Q: How does a binder grip a surface where greasy side chains lie among charged ones?

A: It has to cover the nonpolar patches while leaving the charges a partner or access to water. That is the problem posed by this target, a nucleotidyltransferase domain-containing protein from unclassified Candidatus Omnitrophota. All structures and outcomes here are computed predictions, untested by experiment.

Q: The target sequence is: MHKAGLEVKEIIEAYKEALRTLGINVERVILYGSYSKGNQREDSDIDLIIISEDFQKMNLRERLEILGIAAVRIMEPVEAKGYTPEEIQMAQDASFLKEILATGIGV

The starting binder, an 83-residue helical minibinder, is: SAEERLFRRRERILGIIERVFADYLRERAAARPQSPDPEEFRRQDRADERFERRLQRLRRVERRLGGGEGRFELQRAMRRELA

A model of the two together, with the target as the first chain:
Amino acid sequence: MHKAGLEVKEIIEAYKEALRTLGINVERVILYGSYSKGNQREDSDIDLIIISEDFQKMNLRERLEILGIAAVRIMEPVEAKGYTPEEIQMAQDASFLKEILATGIGV
Amino acid sequence: SAEERLFRRRERILGIIERVFADYLRERAAARPQSPDPEEFRRQDRADERFERRLQRLRRVERRLGGGEGRFELQRAMRRELA
Repeated sequence: MHKAGLEVKEIIEAYKEALRTLGINVERVILYGSYSKGNQREDSDIDLIIISEDFQKMNLRERLEILGIAAVRIMEPVEAKGYTPEEIQMAQDASFLKEILATGIGV
Repeated sequence: SAEERLFRRRERILGIIERVFADYLRERAAARPQSPDPEEFRRQDRADERFERRLQRLRRVERRLGGGEGRFELQRAMRRELA
């Protein structure tokens, strides 16, 4: 059993549950960055895209607050960005978001 | 030590939140519109300032505790300010 792979999966599930208790029902998670490429170090942050309809009623500051609160609740170094499904579907940027969607791992 | 590792983990989480918020502020400033609703803009500015002050208070707590003396104190402050 590879401890690092199992640990990341468990952390992501805990993060989704923390968000759920905060009122954010997570529809989709995309893991990107070093953890998606398998070259993470012990001090690497866990980079996630969180997709939820519940972000529709929240401005960007409110989203980063609740995402940060969830990380504090599970005490893991998660760096997350929150989008609605519509925002993902309508993304026109060929650089950042498109690359993450092409190279990230759905979890 | 275990206490020092737990303190660094909490500090690391605070650092992530600070970085994400700093990126948000830069993006908001770059996108600052000639916007039709000045009152909504001011309301968002005040909310941003309040959140920034909360993060600043947390960073001061972290600096004061320094070497792991207050593993629960930093955690309690984070819950107070962010949860």

What happens with the binder replacements Arg10 to Pro in helix 1 and Ala47 to Val in helix 2?

A: Predicted affinity rises sharply, making this the best design so far. Pro10 lies against target Met75, as the arginine does, and position 47 still meets target Arg61. Elsewhere, binder Arg5 reaches target Glu42, and the binder's last residue hydrogen-bonds to target Arg73. Proline may suit the nonpolar methionine better, but neither replacement is tested alone.

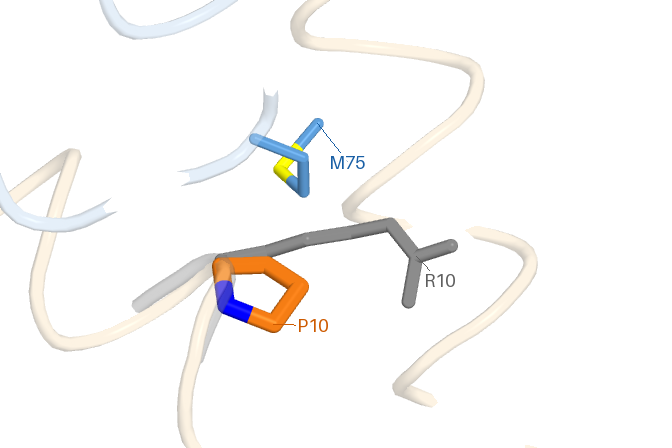
Arg10 to Pro beside target Met75, with the old side chain gray, the new one orange and the target blue. Throughout, dashed lines are the polar contacts of just the one model drawn; only those that persist from model to model count as bonds in the text.

Q: Building on that, what about Val47 to Lys and Phe51 to Arg in helix 2?

A: The variant scores far below the best design so far. Lys47 puts a positive charge beside target Arg61, so repulsion is a plausible cause. Arg51 still touches target Glu65, but without an aromatic ring.

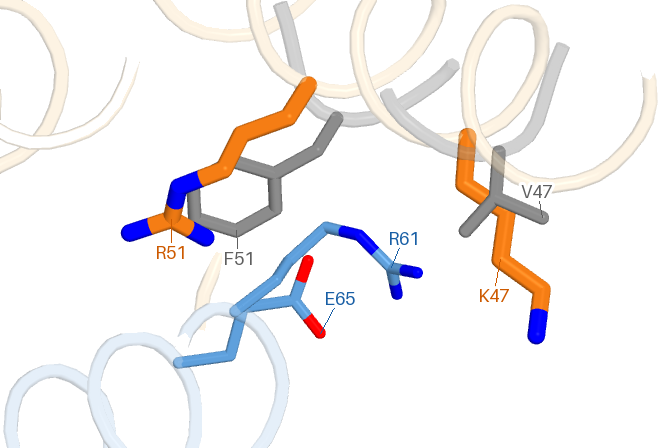
Val47 to Lys and Phe51 to Arg, with target Arg61 and Glu65.

Q: And Arg12 to Tyr with Tyr24 to Asp, in helix 1?

A: This pair ranks far lower, and its placement on the target is uncertain. It removes binder Arg12's salt bridge to target Asp45 and hydrogen bonds to the backbone of target Asp43 and Ser44. It also removes the ring covering target Leu60, Arg61 and Leu64. Either loss could be responsible.

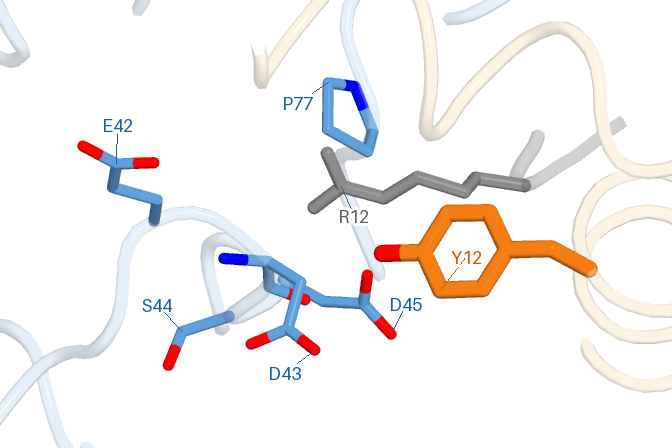
Arg12 to Tyr, laid onto the earlier pose near target Asp43, Ser44 and Asp45.

Q: What of Leu6 to Lys and Arg9 to Phe, early in that helix?

A: Predicted affinity falls steeply, with no reliable bound arrangement. Binder Leu6 has no steady contact to lose, whereas Arg9 pairs with target Glu76 and rests on target Met75 and Pro77. Phenylalanine cannot supply that charge, which may explain the fall.

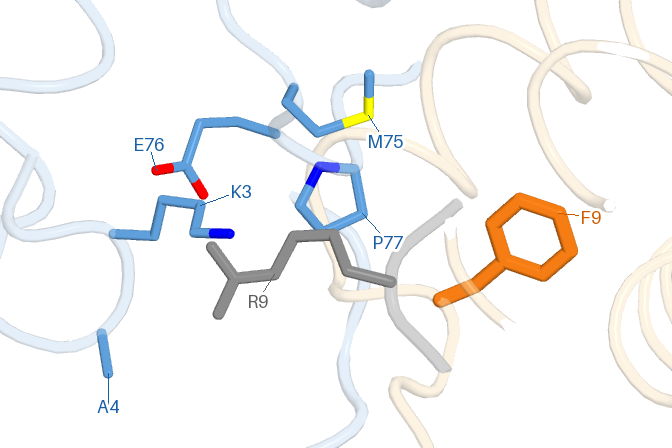
Arg9 to Phe, superimposed on the earlier pose near target Met75, Glu76 and Pro77.

Q: How does Val20 to Gln fare with Val47 to Ala?

A: It ranks higher, and both replacements carry forward. Binder Val20 rests against target Leu64 and Glu79; glutamine instead hydrogen-bonds to the backbone of target Ala80, plausibly satisfying an exposed strand edge. The restored Ala47 only grazes target Arg61, while binder Phe21 regains contact there, so valine at 47 appears dispensable.

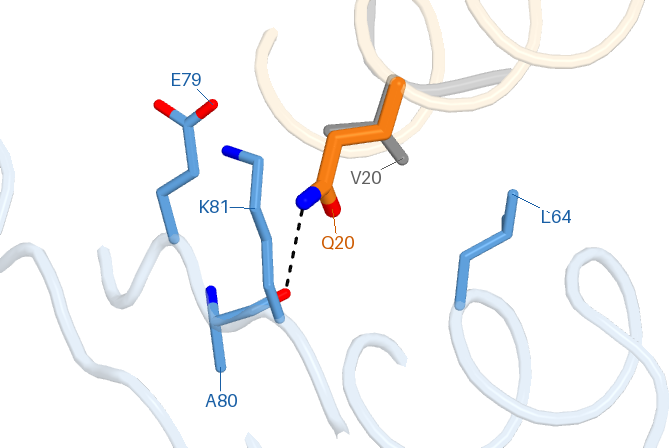
Val20 to Gln among target Leu64, Glu79, Ala80 and Lys81.

Q: What follows from Arg5 to Gly and Tyr24 to Leu?

A: Predicted affinity is about unchanged, and neither is kept. Gly5 gives up a salt bridge to target Glu42. Leu24 still covers target Leu60 and Arg61 but misses Leu64, which binder Gln20 now touches. Nonpolar bulk may be enough at position 24.

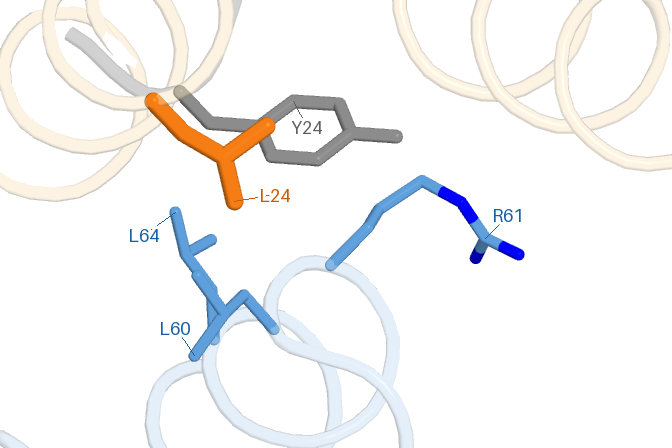
Tyr24 to Leu beside target Leu60, Arg61 and Leu64.

Q: And Glu27 to Arg with Phe51 to Tyr?

A: The variant ranks level with the best design so far, which stays. Either side chain at binder position 27 only brushes target Leu60, perhaps why reversing its charge is tolerated. Tyr51 keeps the ring's contact with target Glu65 but loses target Leu64.

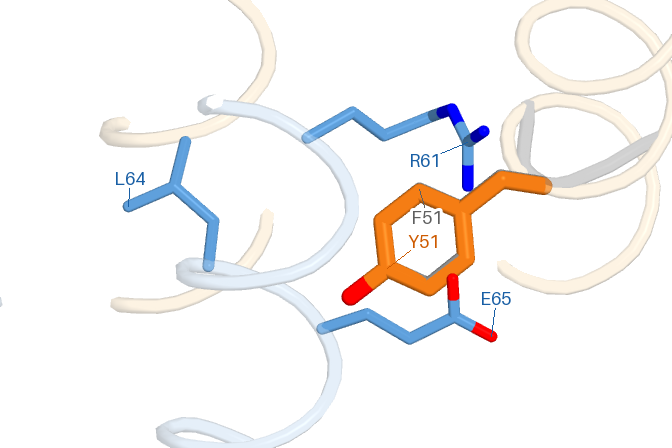
Phe51 to Tyr near target Arg61, Leu64 and Glu65.

Q: What about Asp48 to Asn and Phe51 to Pro, in helix 2?

A: Together they are predicted to destabilize the complex. Position 48's salt bridge to target Arg61 becomes a hydrogen bond, Pro51 scarcely reaches the target, and binder Arg54 loses its pairing with target Glu65. Proline, lacking a backbone amide hydrogen, may also disturb the helix here.

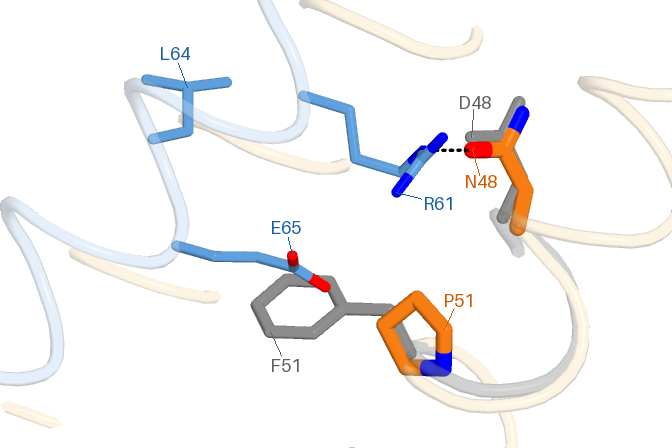
Phe51 to Pro and Asp48 to Asn, with target Arg61, Leu64 and Glu65.

Q: How about Arg12 to Glu, plus Leu82 to Ile in helix 3?

A: It underperforms in silico. Glu12 loses arginine's salt bridge and hydrogen bonds and brings negative charge toward the target's acidic loop, the likely cause. Ile82 sits more closely against target Ile69 and Val72, evidently without compensating.

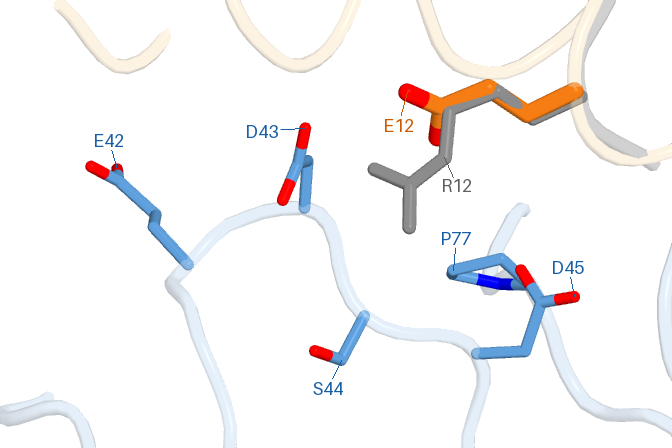
Arg12 to Glu at the target loop from Glu42 to Asp45.

Q: What do Phe51 to Tyr and Arg79 to Leu do together?

A: The variant outperforms in silico and becomes the best design so far. In helix 3, Arg79 hardly touches the target, whereas leucine settles against target Val72 and Arg73. Tyr51 again touches target Glu65. Since the earlier Tyr51 variant ranks level, leucine is the likelier contributor, perhaps by covering the valine and removing a positive charge near target Arg73, though no variant isolates it.

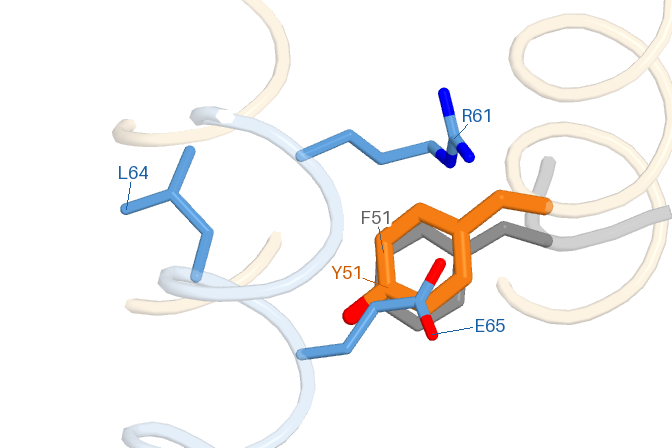
Phe51 to Tyr alongside target Arg61, Leu64 and Glu65.

Q: From there, what about Ile13 to Val and Arg19 to Lys in helix 1?

A: Predicted affinity holds about steady, and neither is adopted. Val13 meets the same target residues as isoleucine: Ala71, Val72, Met75 and Glu76. Lys19 keeps the salt bridge to target Glu79 but loses the one to Asp45. Preserving each side chain's character seems sufficient.

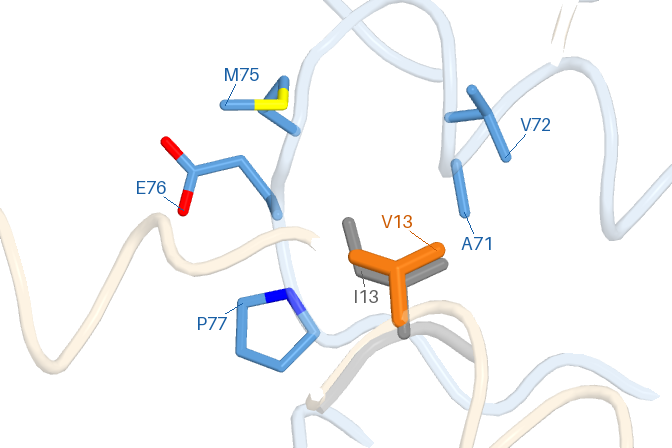
Ile13 to Val against target Ala71, Val72, Met75 and Glu76.

Q: And Arg9 to Glu with Gln20 to Ile?

A: This scores far below the best design so far, with no dependable pose. Glu9 would face target Glu76 with a like charge in place of a salt bridge, and isoleucine's side chain cannot hydrogen-bond to target Ala80. Both could contribute.

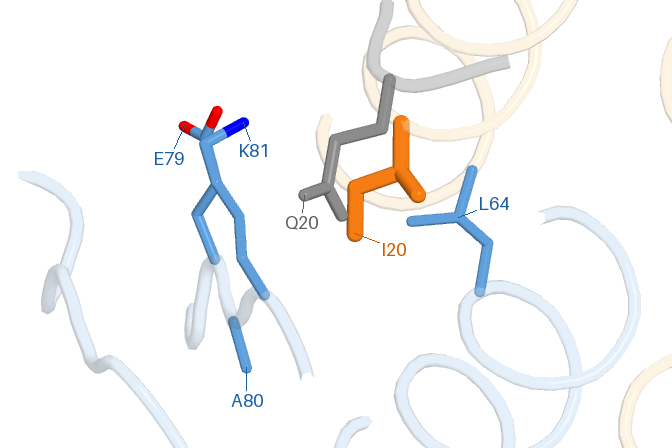
Gln20 to Ile, overlaid on the earlier pose near target Leu64, Glu79 and Ala80.

Q: What happens with Phe21 to Ile and Asp48 to Pro?

A: They are predicted to destabilize the complex greatly. Target Arg61 loses two partners: binder position 21 shifts to target Leu64, and Pro48 forms no salt bridge. Proline may also distort helix 2.

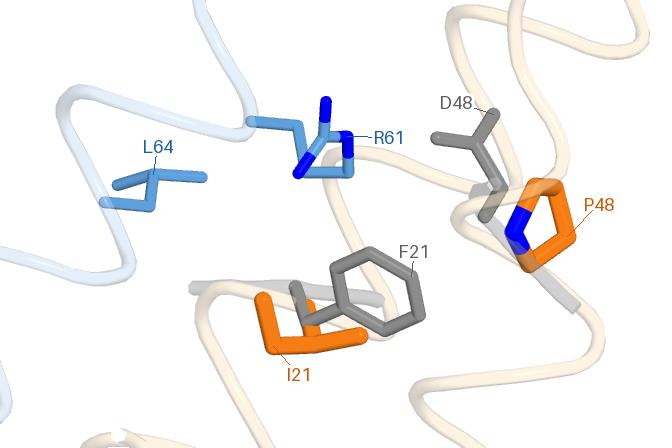
Phe21 to Ile and Asp48 to Pro, with target Arg61 and Leu64.

Q: How do Ala47 to Gln and Leu82 to Val compare?

A: The variant ranks lower. Both original residues make only glancing contact, while Gln47 hydrogen-bonds to target Arg61 and Val82 rests on target Ile69. These gains don't explain the result, though binder Arg5 loses target Glu42 and binder Leu79 loses target Arg73.

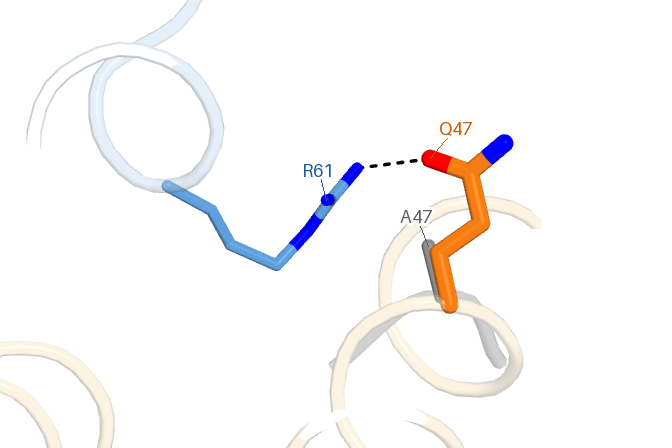
Ala47 to Gln beside target Arg61.

Q: And Glu27 to Ala with Tyr51 to Leu?

A: They score about even with the best design so far and are set aside. Binder position 27 has no steady contact either way. Leu51 keeps target Glu65 and adds target Arg61, suggesting that an aromatic ring is optional here.

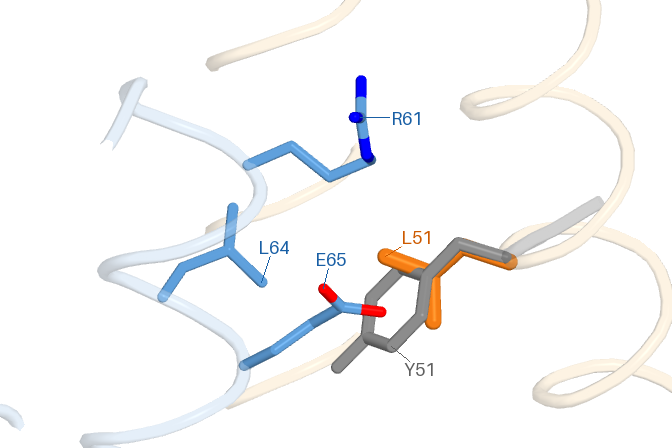
Tyr51 to Leu near target Arg61, Leu64 and Glu65.

Q: What about Arg26 to Ala in helix 1 and Val61 to Ala in helix 2?

A: The ranking hardly moves, and neither is retained. That fits their positions, since neither holds a target contact before or after.

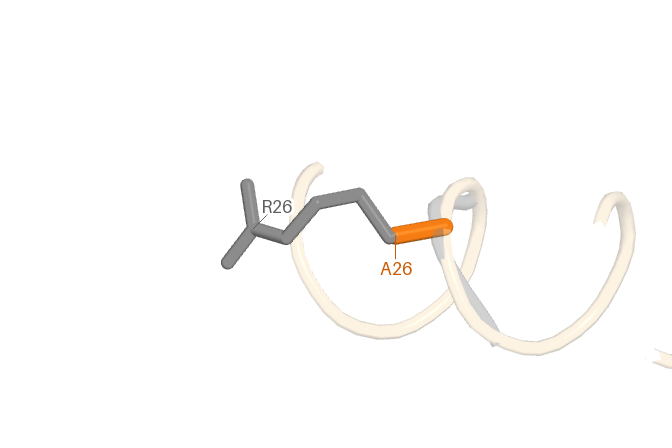
Arg26 to Ala, with no target residue near enough to draw.

Q: And Asp48 to Ser with Arg71 to Lys?

A: Predicted affinity stays much the same, so the best design so far stands. Lys71, in helix 3, loses only a faint contact with target Met75. Ser48 gives up the salt bridge to target Arg61, which binder Ala47 now touches more fully. That bridge therefore seems dispensable, hinting that the earlier losses involving position 48 owe more to proline or to replacing binder Phe21.

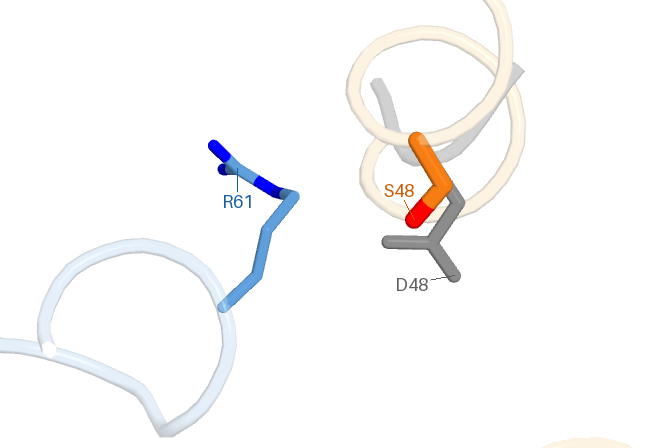
Asp48 to Ser beside target Arg61.

Q: Which design ranks highest overall?

A: The one carrying Pro10, Gln20, Tyr51 and Leu79. It scores far above the start, with a confidently predicted interface.

Its sequence is: SAEERLFRRPERILGIIERQFADYLRERAAARPQSPDPEEFRRQDRADERYERRLQRLRRVERRLGGGEGRFELQRAMLRELA

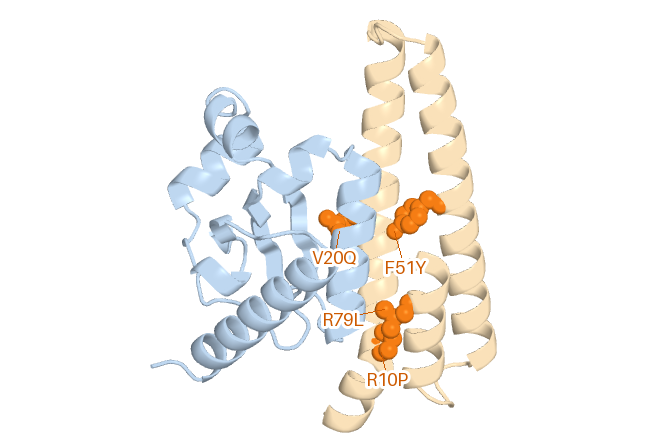
The final complex, with the target pale blue, the binder pale orange and side chains differing from the start as orange spheres.

Q: What does this target want from a binder?

A: The predictions favor an interface carried by helix 1, with positive side chains facing the target's acids: binder Arg9 at target Glu76, Arg12 at the loop around target Asp45, and arginine or lysine at 19 near target Glu79. Nonpolar binder residues at 10, 13, 16 and 17 cover the target from Gly68 to Glu79, and Gln20 offers a hydrogen bond to the backbone of target Ala80. Binder Phe21 and tyrosine or leucine at 24 cover the area around target Arg61.

On the other helices, they favor a small residue at 47, an aromatic or leucine at 51, and nonpolar Met78 and Leu79 over target Val72. Although the evidence comes from paired replacements, it argues against losing the positive charge at 9 or 12, placing lysine beside target Arg61, or putting proline at 48 or 51.